Researcher: A lone tyrosine sits among the isoleucines and charged side chains of a helical site on FliT, a flagellar protein from Clostridium. The binder is a nanobody, with both chains numbered sequentially rather than by an antibody scheme.

Target: MNELLKEYKDTSLSMVEKVKREEDISSFLKKRDSIINEINSLDIDKQIICDEIKALNIIEIEDELEKLIKNNMLNVKKEIKKIKQSREAYKRYADFNGNALIFSTKR

Starting binder: QWQLVESGGGLVQAGGSLRLSCTASGFDLSPRIFGWYRQTAGNEREWVAFITRLGNTDYADSVKGRFTISRDNAKNTVYLQMNSLKPEDTAVYYCAASLAPGLQPSWGQGTPVTVSS

Co-folded model of the target and the binder:
């Protein structure tokens, strides 16, 4: 479990850097999904997960990633005429974020 | 680990309003995501709404425009303001909280809401 959360953190940090450069994050989203599915299958004590998330500063990284994605979507309006690549990355992140939140598979 | 306690349910006439509350305790961390679900007898739980730590929200289509989710991070509490209630909103409402997207959530015990015509 500790290695899985470290991998989740490292993947998320890479996504932060990719979003800052307006680069594609699709493969990183898939990797995060895989890590989360594995963690969920292990049925680990939530206190242990909480302690590791706290120690790794994962919540702060998630907050930064959310802010960066939201800001990039606002900037897309300013570049609407010539946008080609950035739109697909934002679309996939929005779909992933909706699926990753506490809820229905219909997302 | 979090303990989640819902309150505010009860009986209300159609067209009325209720405000549900749910307080998370047991961790030093504010939940990354709070959500509300509801369940009728013999059916699966239905997602209603979520709110992130930063205040970003989304709602099921069946409740958009009528329900509003909010949170108070200082109190680790999430709220669901339910307006223009319909008999179809009758259910046991459950609060859920998660530390990160997709991680298995902690659940409350549920608070029943009955909307009569």
């Amino acid at each position: 479990m500790n290695e899985l959360l470290k991998e989740y953190k490292d993947t998320s940090l890479s996504m932060v850097e990719k979003v800052k450069r307006e680069e594609d994050i699709s493969s990183f989203l898939k990797k995060r999904d895989s890590i989360i599915n594995e963690i969920n299958s292990l049925d680990i004590d939530k206190q242990i997960i909480c302690d590791e998330i706290k120690a790794l500063n994962i919540i702060e990284i998630e907050d930064e990633l959310e802010k960066l994605i939201k800001n990039n979507m606002l900037n897309v309006k300013k570049e609407i005429k010539k946008i080609k690549q950035s739109r697909e990355a934002y679309k996939r992140y929005a779909d992933f974020n909706g699926n990753a939140l506490i809820f229905s598979t219909k997302r | 680990q979090w303990q989640l306690v819902e309150s505010g349910g009860g009986l209300v006439q159609a067209g009325g309003s209720l405000r549900l509350s749910c307080t998370a305790s047991g961790f030093d961390l504010s939940p990354r995501i709070f959500g509300w679900y509801r369940q009728t007898a013999g059916n699966e739980r239905e997602w209603v709404a979520f709110i992130t730590r930063l205040g970003n929200t989304d709602y099921a289509d069946s409740v958009k425009g009528r329900f509003t989710i909010s949170r108070d991070n200082a109190k680790n509490t999430v709220y669901l303001q339910m307006n223009s209630l319909k008999p179809e909103d009758t259910a046991v409402y459950y609060c859920a909280a998660s530390l990160a997207p997709g991680l298995q959530p902690s659940w409350g015990q549920g608070t029943p809401v009955t909307v009569s015509s």

Modeller: All structures and binding changes here are computed, not measured. Each step is compared with the incumbent, the best design so far.

Researcher: Does a variant with N56L and A100L bind worse than the start?

Modeller: No, it is predicted to bind far better and becomes the incumbent. In CDR3, Ala100 only grazes target Tyr8, whereas leucine nestles against target Tyr8, Ile36, Ile53, Ile58 and Glu62, plausibly filling a largely hydrophobic pocket. In CDR2, Leu56 loses a hydrogen bond to target Lys70. The pose shifts, and this step alone cannot separate the mutations.

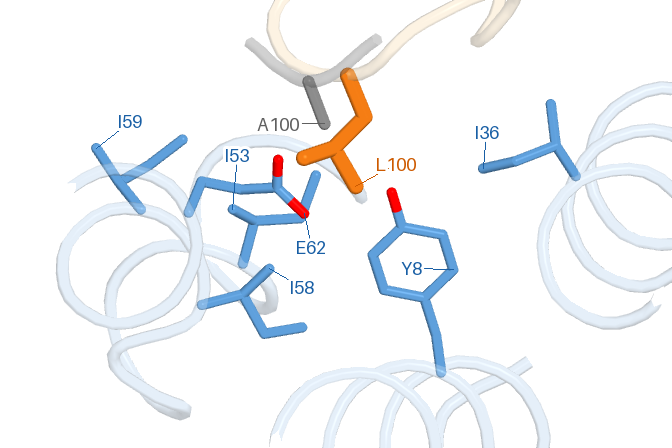
A100L beside target Tyr8, Ile36, Ile53 and Ile58, with the old side chain gray, the new one orange and target residues blue. These views use one predicted model apiece and draw its polar contacts as dashes; the text counts only contacts that most of the models share.

Researcher: How would binding shift with G55N and P101G?

Modeller: It is predicted to weaken. Both positions make only glancing contact before and after, but the pose moves and binder Arg53 leaves target Ile59. Exchanging glycines and prolines may alter the loops' preferred shapes.

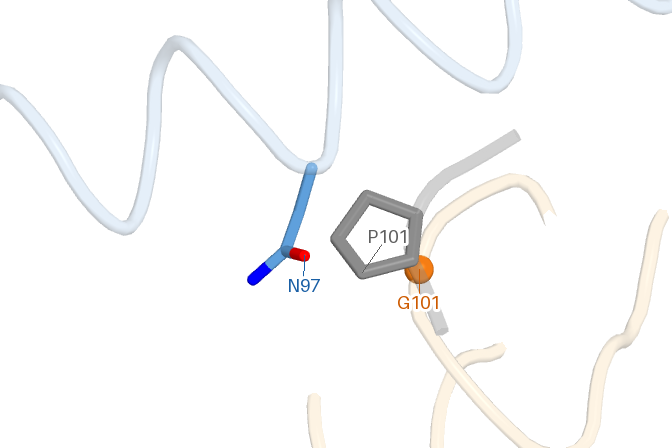
P101G near target Asn97, with the old binder laid onto the new pose.

Researcher: Are L56V and L103Q likely to hurt the interaction?

Modeller: Yes, severely, by prediction. In the incumbent, Leu56 meets target Glu66, and Leu103 lies against target Ile36, Ile39 and Ile49. Polar glutamine may suit that greasy patch poorly, but the variant has no reliable pose to interpret.

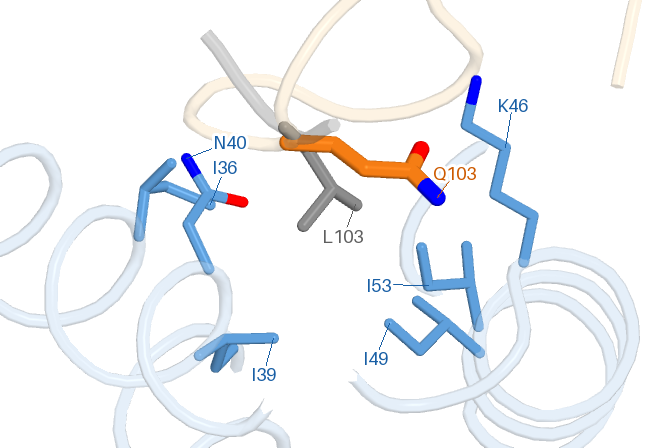
L103Q near target Ile36, Ile39 and Ile49, with the variant laid onto the earlier pose.

Researcher: If L54T were the only difference, would binding stay the same?

Modeller: Yes, predicted binding is about level, so the incumbent stays. Binder Leu54 rests against target Asp63, Glu66 and Lys67. In a shifted pose, threonine keeps the Asp63 contact and hydrogen-bonds to Glu66, perhaps offsetting the lost packing.

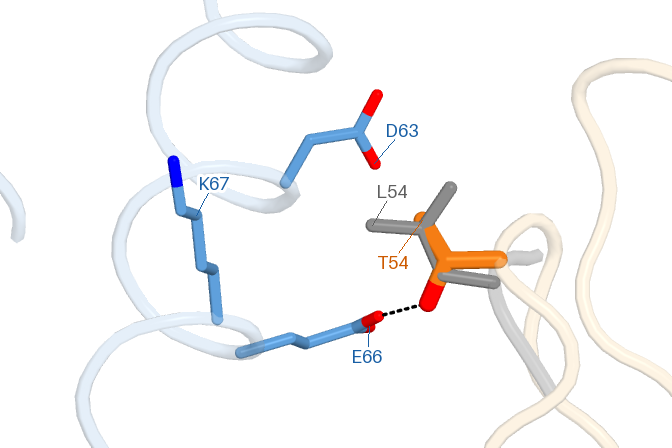
L54T beside target Asp63, Glu66 and Lys67.

Researcher: Is the L56N variant a worse binder than the incumbent?

Modeller: No, it is predicted to be better and is carried forward. Leucine's hydrogen bond to target Glu66 involves backbone, while the restored asparagine bonds to both Glu66 and Lys70, its amide apparently suiting that charged pair. Only A100L now differs from the start, so that mutation accounts for the earlier gain.

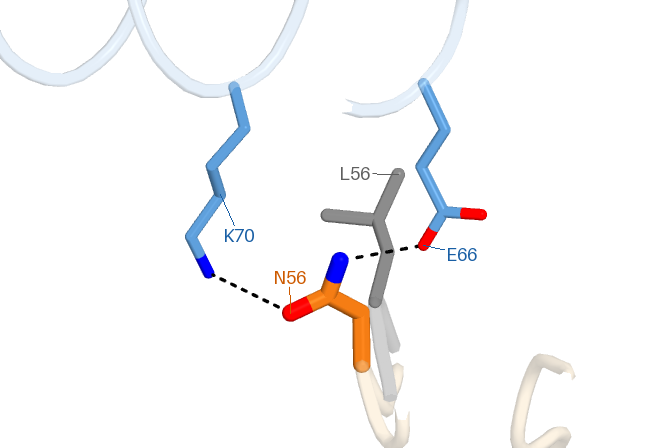
L56N beside target Glu66 and Lys70.

Researcher: What would P31I with F34M do to binding?

Modeller: It is expected to strengthen, and both mutations join the incumbent. In CDR1, Pro31 has no lasting target contact, while isoleucine reaches target Ile59. Binder position 34 makes no steady contact either way. The new hydrophobic contact could explain the gain, though neither mutation is tested alone.

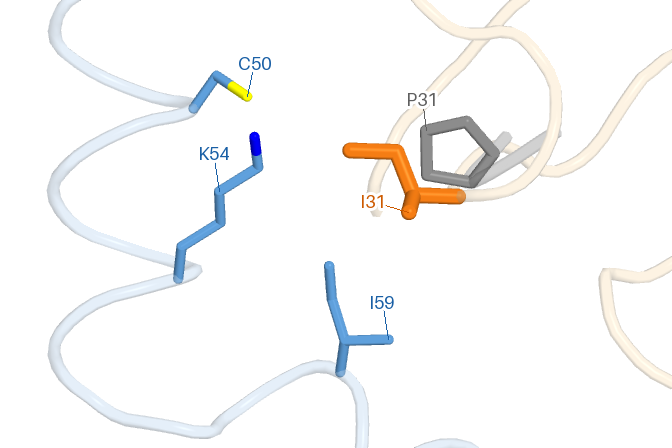
P31I near target Cys50, Lys54 and Ile59.

Researcher: Would T52K and L99V harm the interaction?

Modeller: Yes, the modelled interaction weakens. Binder Thr52 hydrogen-bonds to target Glu66, whereas lysine merely leans on it despite their opposite charges. Val99 keeps leucine's contacts with target Cys50 and Ile53 and adds Ile59. The lost bond is a plausible cause, but valine may contribute.

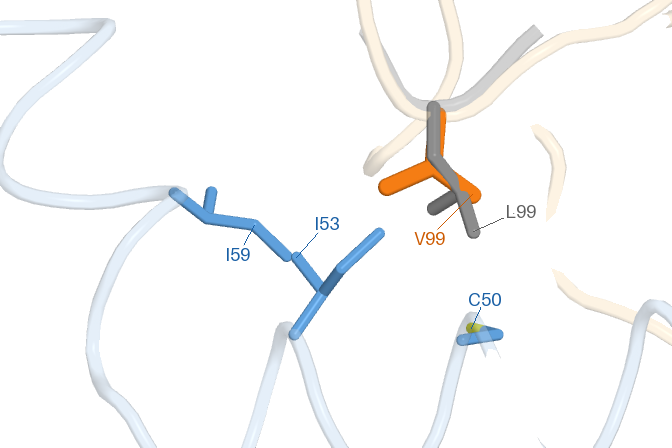
L99V beside target Cys50, Ile53 and Ile59.

Researcher: With only T52V and L103V changed, would binding hold?

Modeller: No, predicted binding falls sharply. Val52 resembles threonine in shape but lacks the hydroxyl to bond with target Glu66. Val103 still touches target Ile36, yet the pose shifts and binder Leu100 loses that same partner. Either mutation could be responsible.

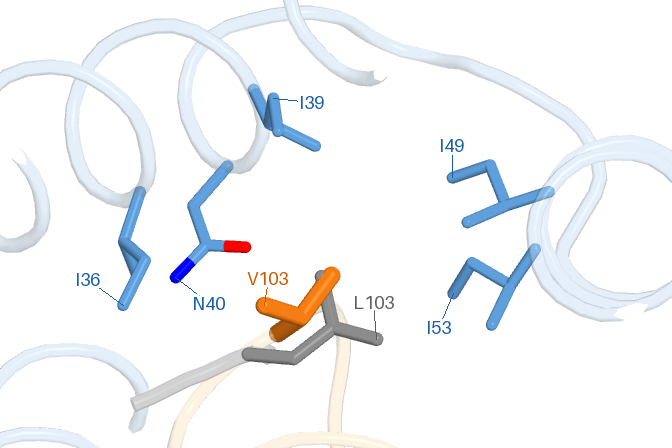
L103V near target Ile36, Ile39 and Ile49, with the old binder laid onto the new pose.

Researcher: Does T52N alone bind worse than the incumbent?

Modeller: Yes, it is predicted to be worse. Asparagine preserves the hydrogen bond to target Glu66 but loses threonine's packing there, and binder Leu100 parts from target Glu62. Alongside lysine and valine, this suggests that the position needs both a hydrogen bond and a snug fit.

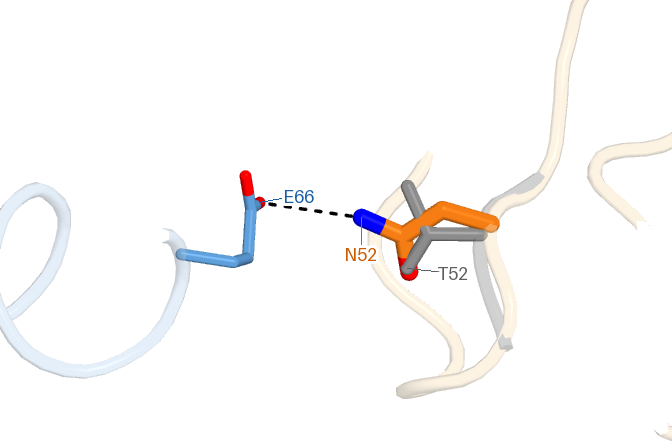
T52N beside target Glu66.

Researcher: How would binding respond to R53S and S106F?

Modeller: It is predicted to weaken greatly. Binder Arg53 lies against target Ile59 and forms a salt bridge with Asp63; serine trades both for a hydrogen bond to Glu66. Phe106 gains packing on target Lys46, Gln47 and Cys50 in a shifted pose, apparently without making up the loss.

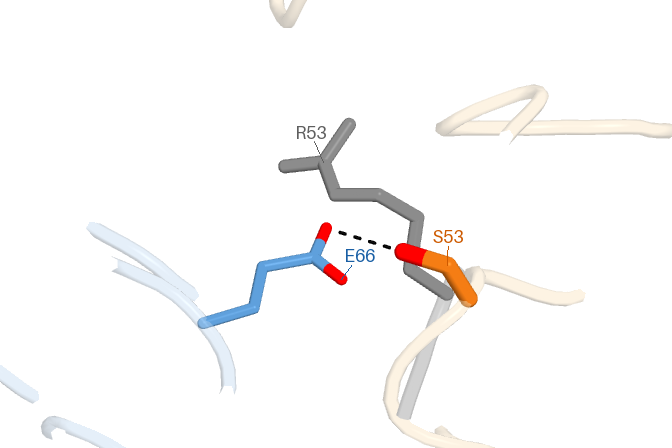
R53S near target Glu66, with the old binder laid onto the new pose.

Researcher: Is L54I with S106D likely to hurt?

Modeller: No, the computed interaction stays about the same, and neither is kept. Ile54 touches the same target residues as leucine. Asp106 forms a salt bridge with target Lys46, which serine only brushes, while binder Ile31 loses target Ile59. An added charge pair need not bring a net gain.

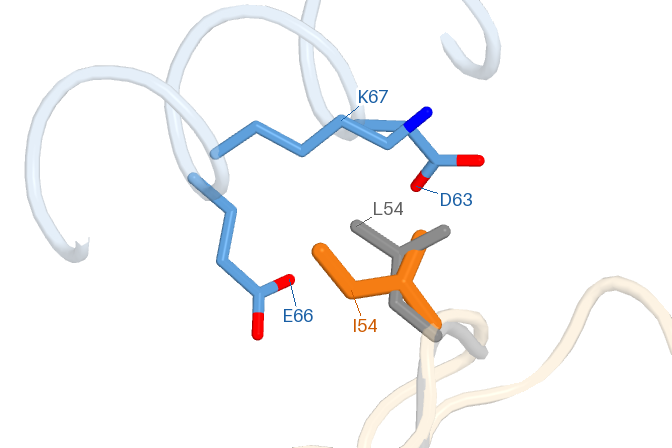
L54I beside target Asp63, Glu66 and Lys67.

Researcher: Would G102L by itself leave binding unchanged?

Modeller: Yes, roughly, in the prediction, so glycine stays. The backbone hydrogen bond to target Asn40 survives. Leucine adds contact with target Asp33 while binder Leu100 loses target Ile36, and these may cancel.

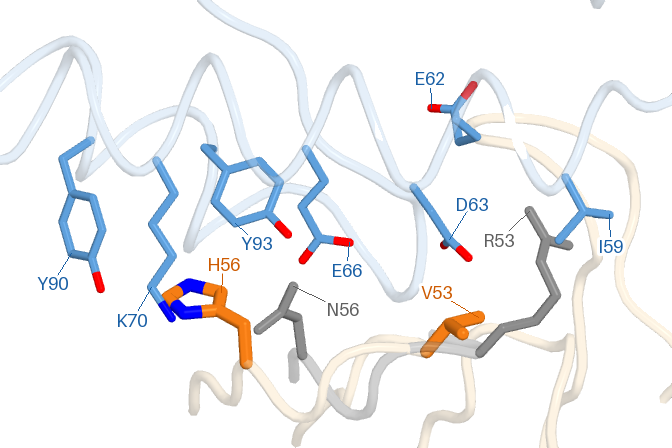
G102L near target Asp33 and Ile36.

Researcher: Is a variant with R53V and N56H worse at binding?

Modeller: Yes, far worse, as modelled. Short, uncharged Val53 cannot form the salt bridge to target Asp63. His56 gives up the bonds to target Glu66 and Lys70 and meets Tyr90 instead as the pose moves. Two polar attachments vanish together, so their shares are unclear.

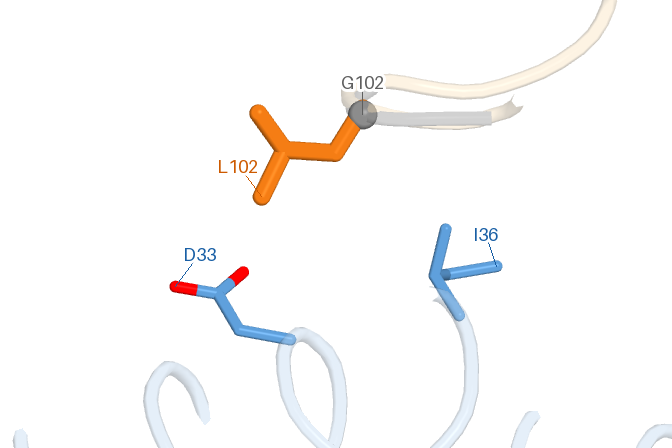
N56H and R53V with target Ile59, Asp63, Glu66, Lys70 and Tyr90.

Researcher: Which way would Q104G and P105L move binding?

Modeller: It is expected to weaken greatly. Gly104 retains the backbone hydrogen bond to target Asn40, and Leu105 makes one to target Lys46, which proline scarcely touches. The contacts do not explain the drop; a floppier CDR3 is one possibility.

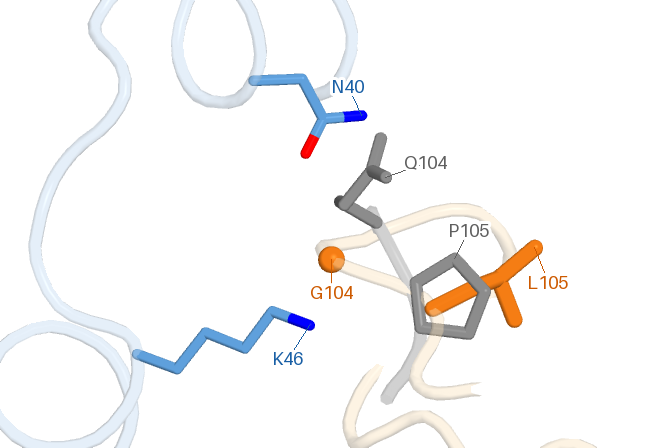
Q104G and P105L beside target Asn40 and Lys46.

Researcher: Would R32V and S106Y damage the interaction?

Modeller: No, predicted binding is comparable, and the incumbent stands. Binder Arg32 only skims target Cys50, so valine has little contact to lose. Tyr106 settles against target Lys46 and the pose shifts, with no evident benefit overall.

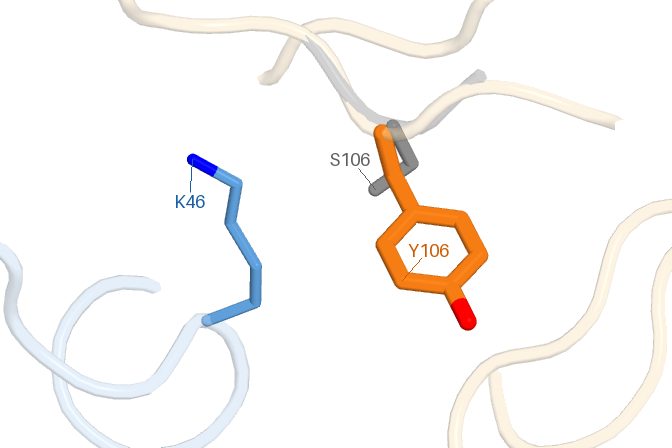
S106Y beside target Lys46.

Researcher: If L54N were the sole mutation, would binding remain the same?

Modeller: Yes, it is modelled as about equal, so leucine remains. Asparagine hydrogen-bonds to target Glu66 and the backbone of Asp63 while still lying against Glu66 and Lys67. This charged surface seems to accept either polar bonds or nonpolar packing from binder position 54.

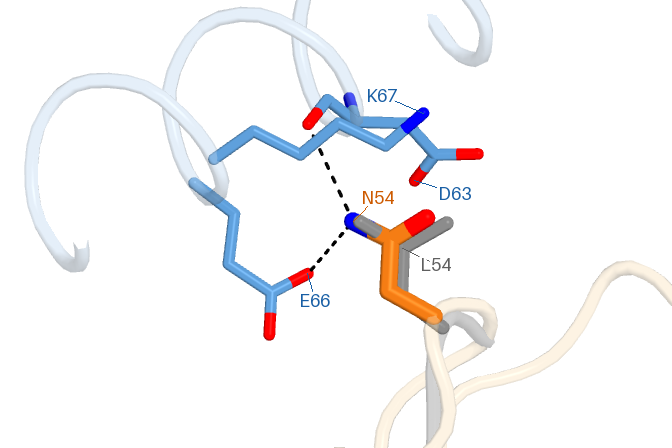
L54N beside target Asp63, Glu66 and Lys67.

Researcher: Do R32L and L103N make a worse binder than the incumbent?

Modeller: Yes, predicted binding is worse. Leu32 has no stable target contact, and Asn103 exchanges packing on target Ile36 for a hydrogen bond to Asn40. Since binder Arg32 appears dispensable in the valine variant, losing hydrophobic Leu103 is the likelier cause, though unproven.

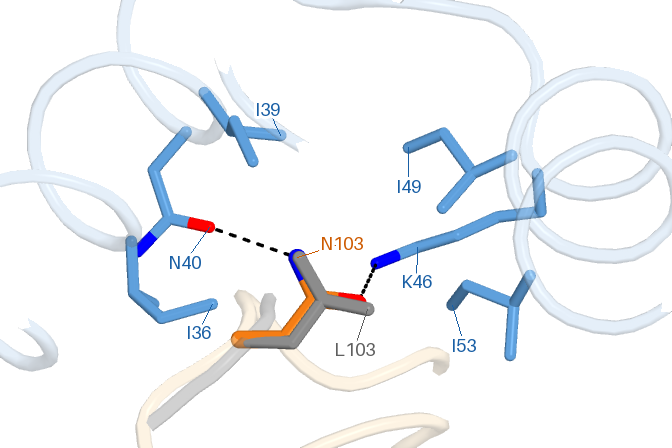
L103N near target Ile36, Ile39 and Asn40.

Researcher: How would binding change if the binder took on L100F?

Modeller: It is predicted to weaken greatly. Phenylalanine keeps all of leucine's partners and adds target Leu5, but the pose shifts. With alanine apparently too small, the inference is that the rigid ring is too bulky or poorly shaped for this pocket.

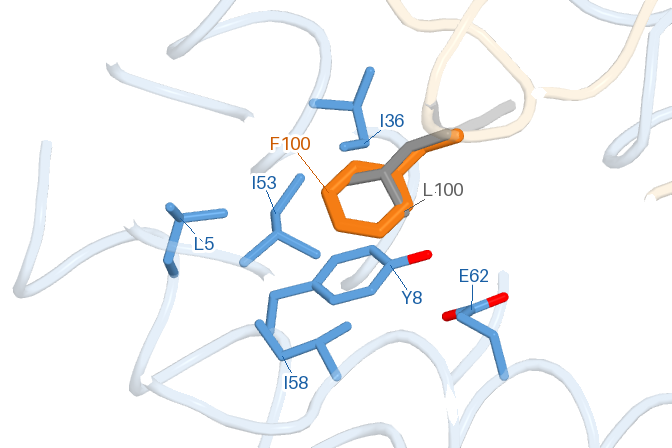
L100F among target Leu5, Tyr8, Ile36, Ile53 and Ile58, with the old binder laid onto the new pose.

Researcher: Are R53G and P101Y likely to hurt binding?

Modeller: Yes, the predicted loss is large. Glycine removes arginine's contacts with target Ile59 and Asp63, while binder Tyr101 reaches target Leu101 in an altered pose. Every variant lacking binder Arg53 fares far worse, although each carries a second mutation.

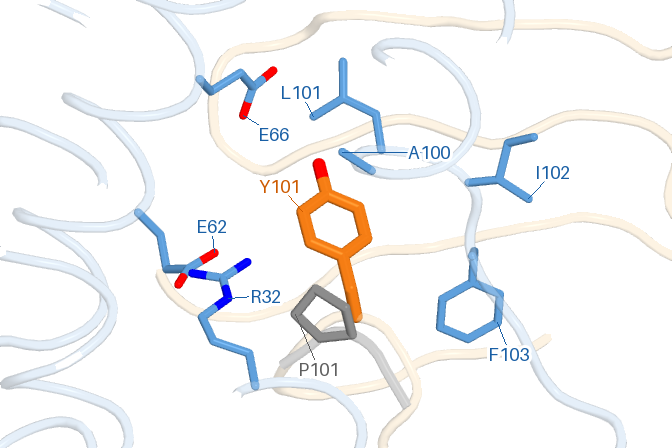
P101Y with target Arg32, Glu62, Glu66 and Leu101.

Researcher: Which design ranks highest overall?

Modeller: The one carrying P31I, F34M and A100L. It is predicted to bind far better than the start, with a confidently modelled interface.

Its sequence: QWQLVESGGGLVQAGGSLRLSCTASGFDLSIRIMGWYRQTAGNEREWVAFITRLGNTDYADSVKGRFTISRDNAKNTVYLQMNSLKPEDTAVYYCAASLLPGLQPSWGQGTPVTVSS

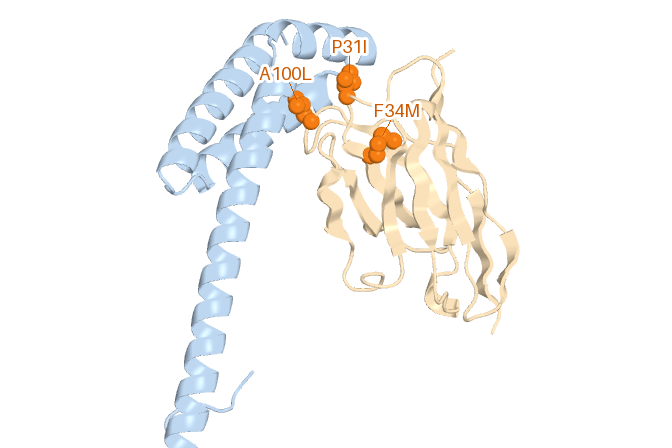
The final complex, with the target pale blue, the binder pale orange and side chains that differ from the start as orange spheres.

Researcher: What does this target want from a binder?

Modeller: The predictions most clearly favor leucine at binder position 100, over alanine or phenylalanine, in the pocket around target Tyr8. Nearby, they favor nonpolar Leu99 and Leu103 against the target's isoleucines, and possibly Ile31 with Met34, though that evidence comes from paired mutations. Binder positions 102 and 104 supply backbone hydrogen bonds to target Asn40.

Along the charged helix, they favor binder Thr52 bonding to and fitting against target Glu66, binder Asn56 bridging target Glu66 and Lys70, and probably binder Arg53 pairing with target Asp63. Binder position 54 accepts polar or nonpolar side chains of modest size, and positions 32, 102 and 106 show some latitude. The predictions argue against an aromatic ring at 100, polar side chains at 103, stripping CDR2 of its polar bonds, and, more tentatively, replacing the CDR3 prolines.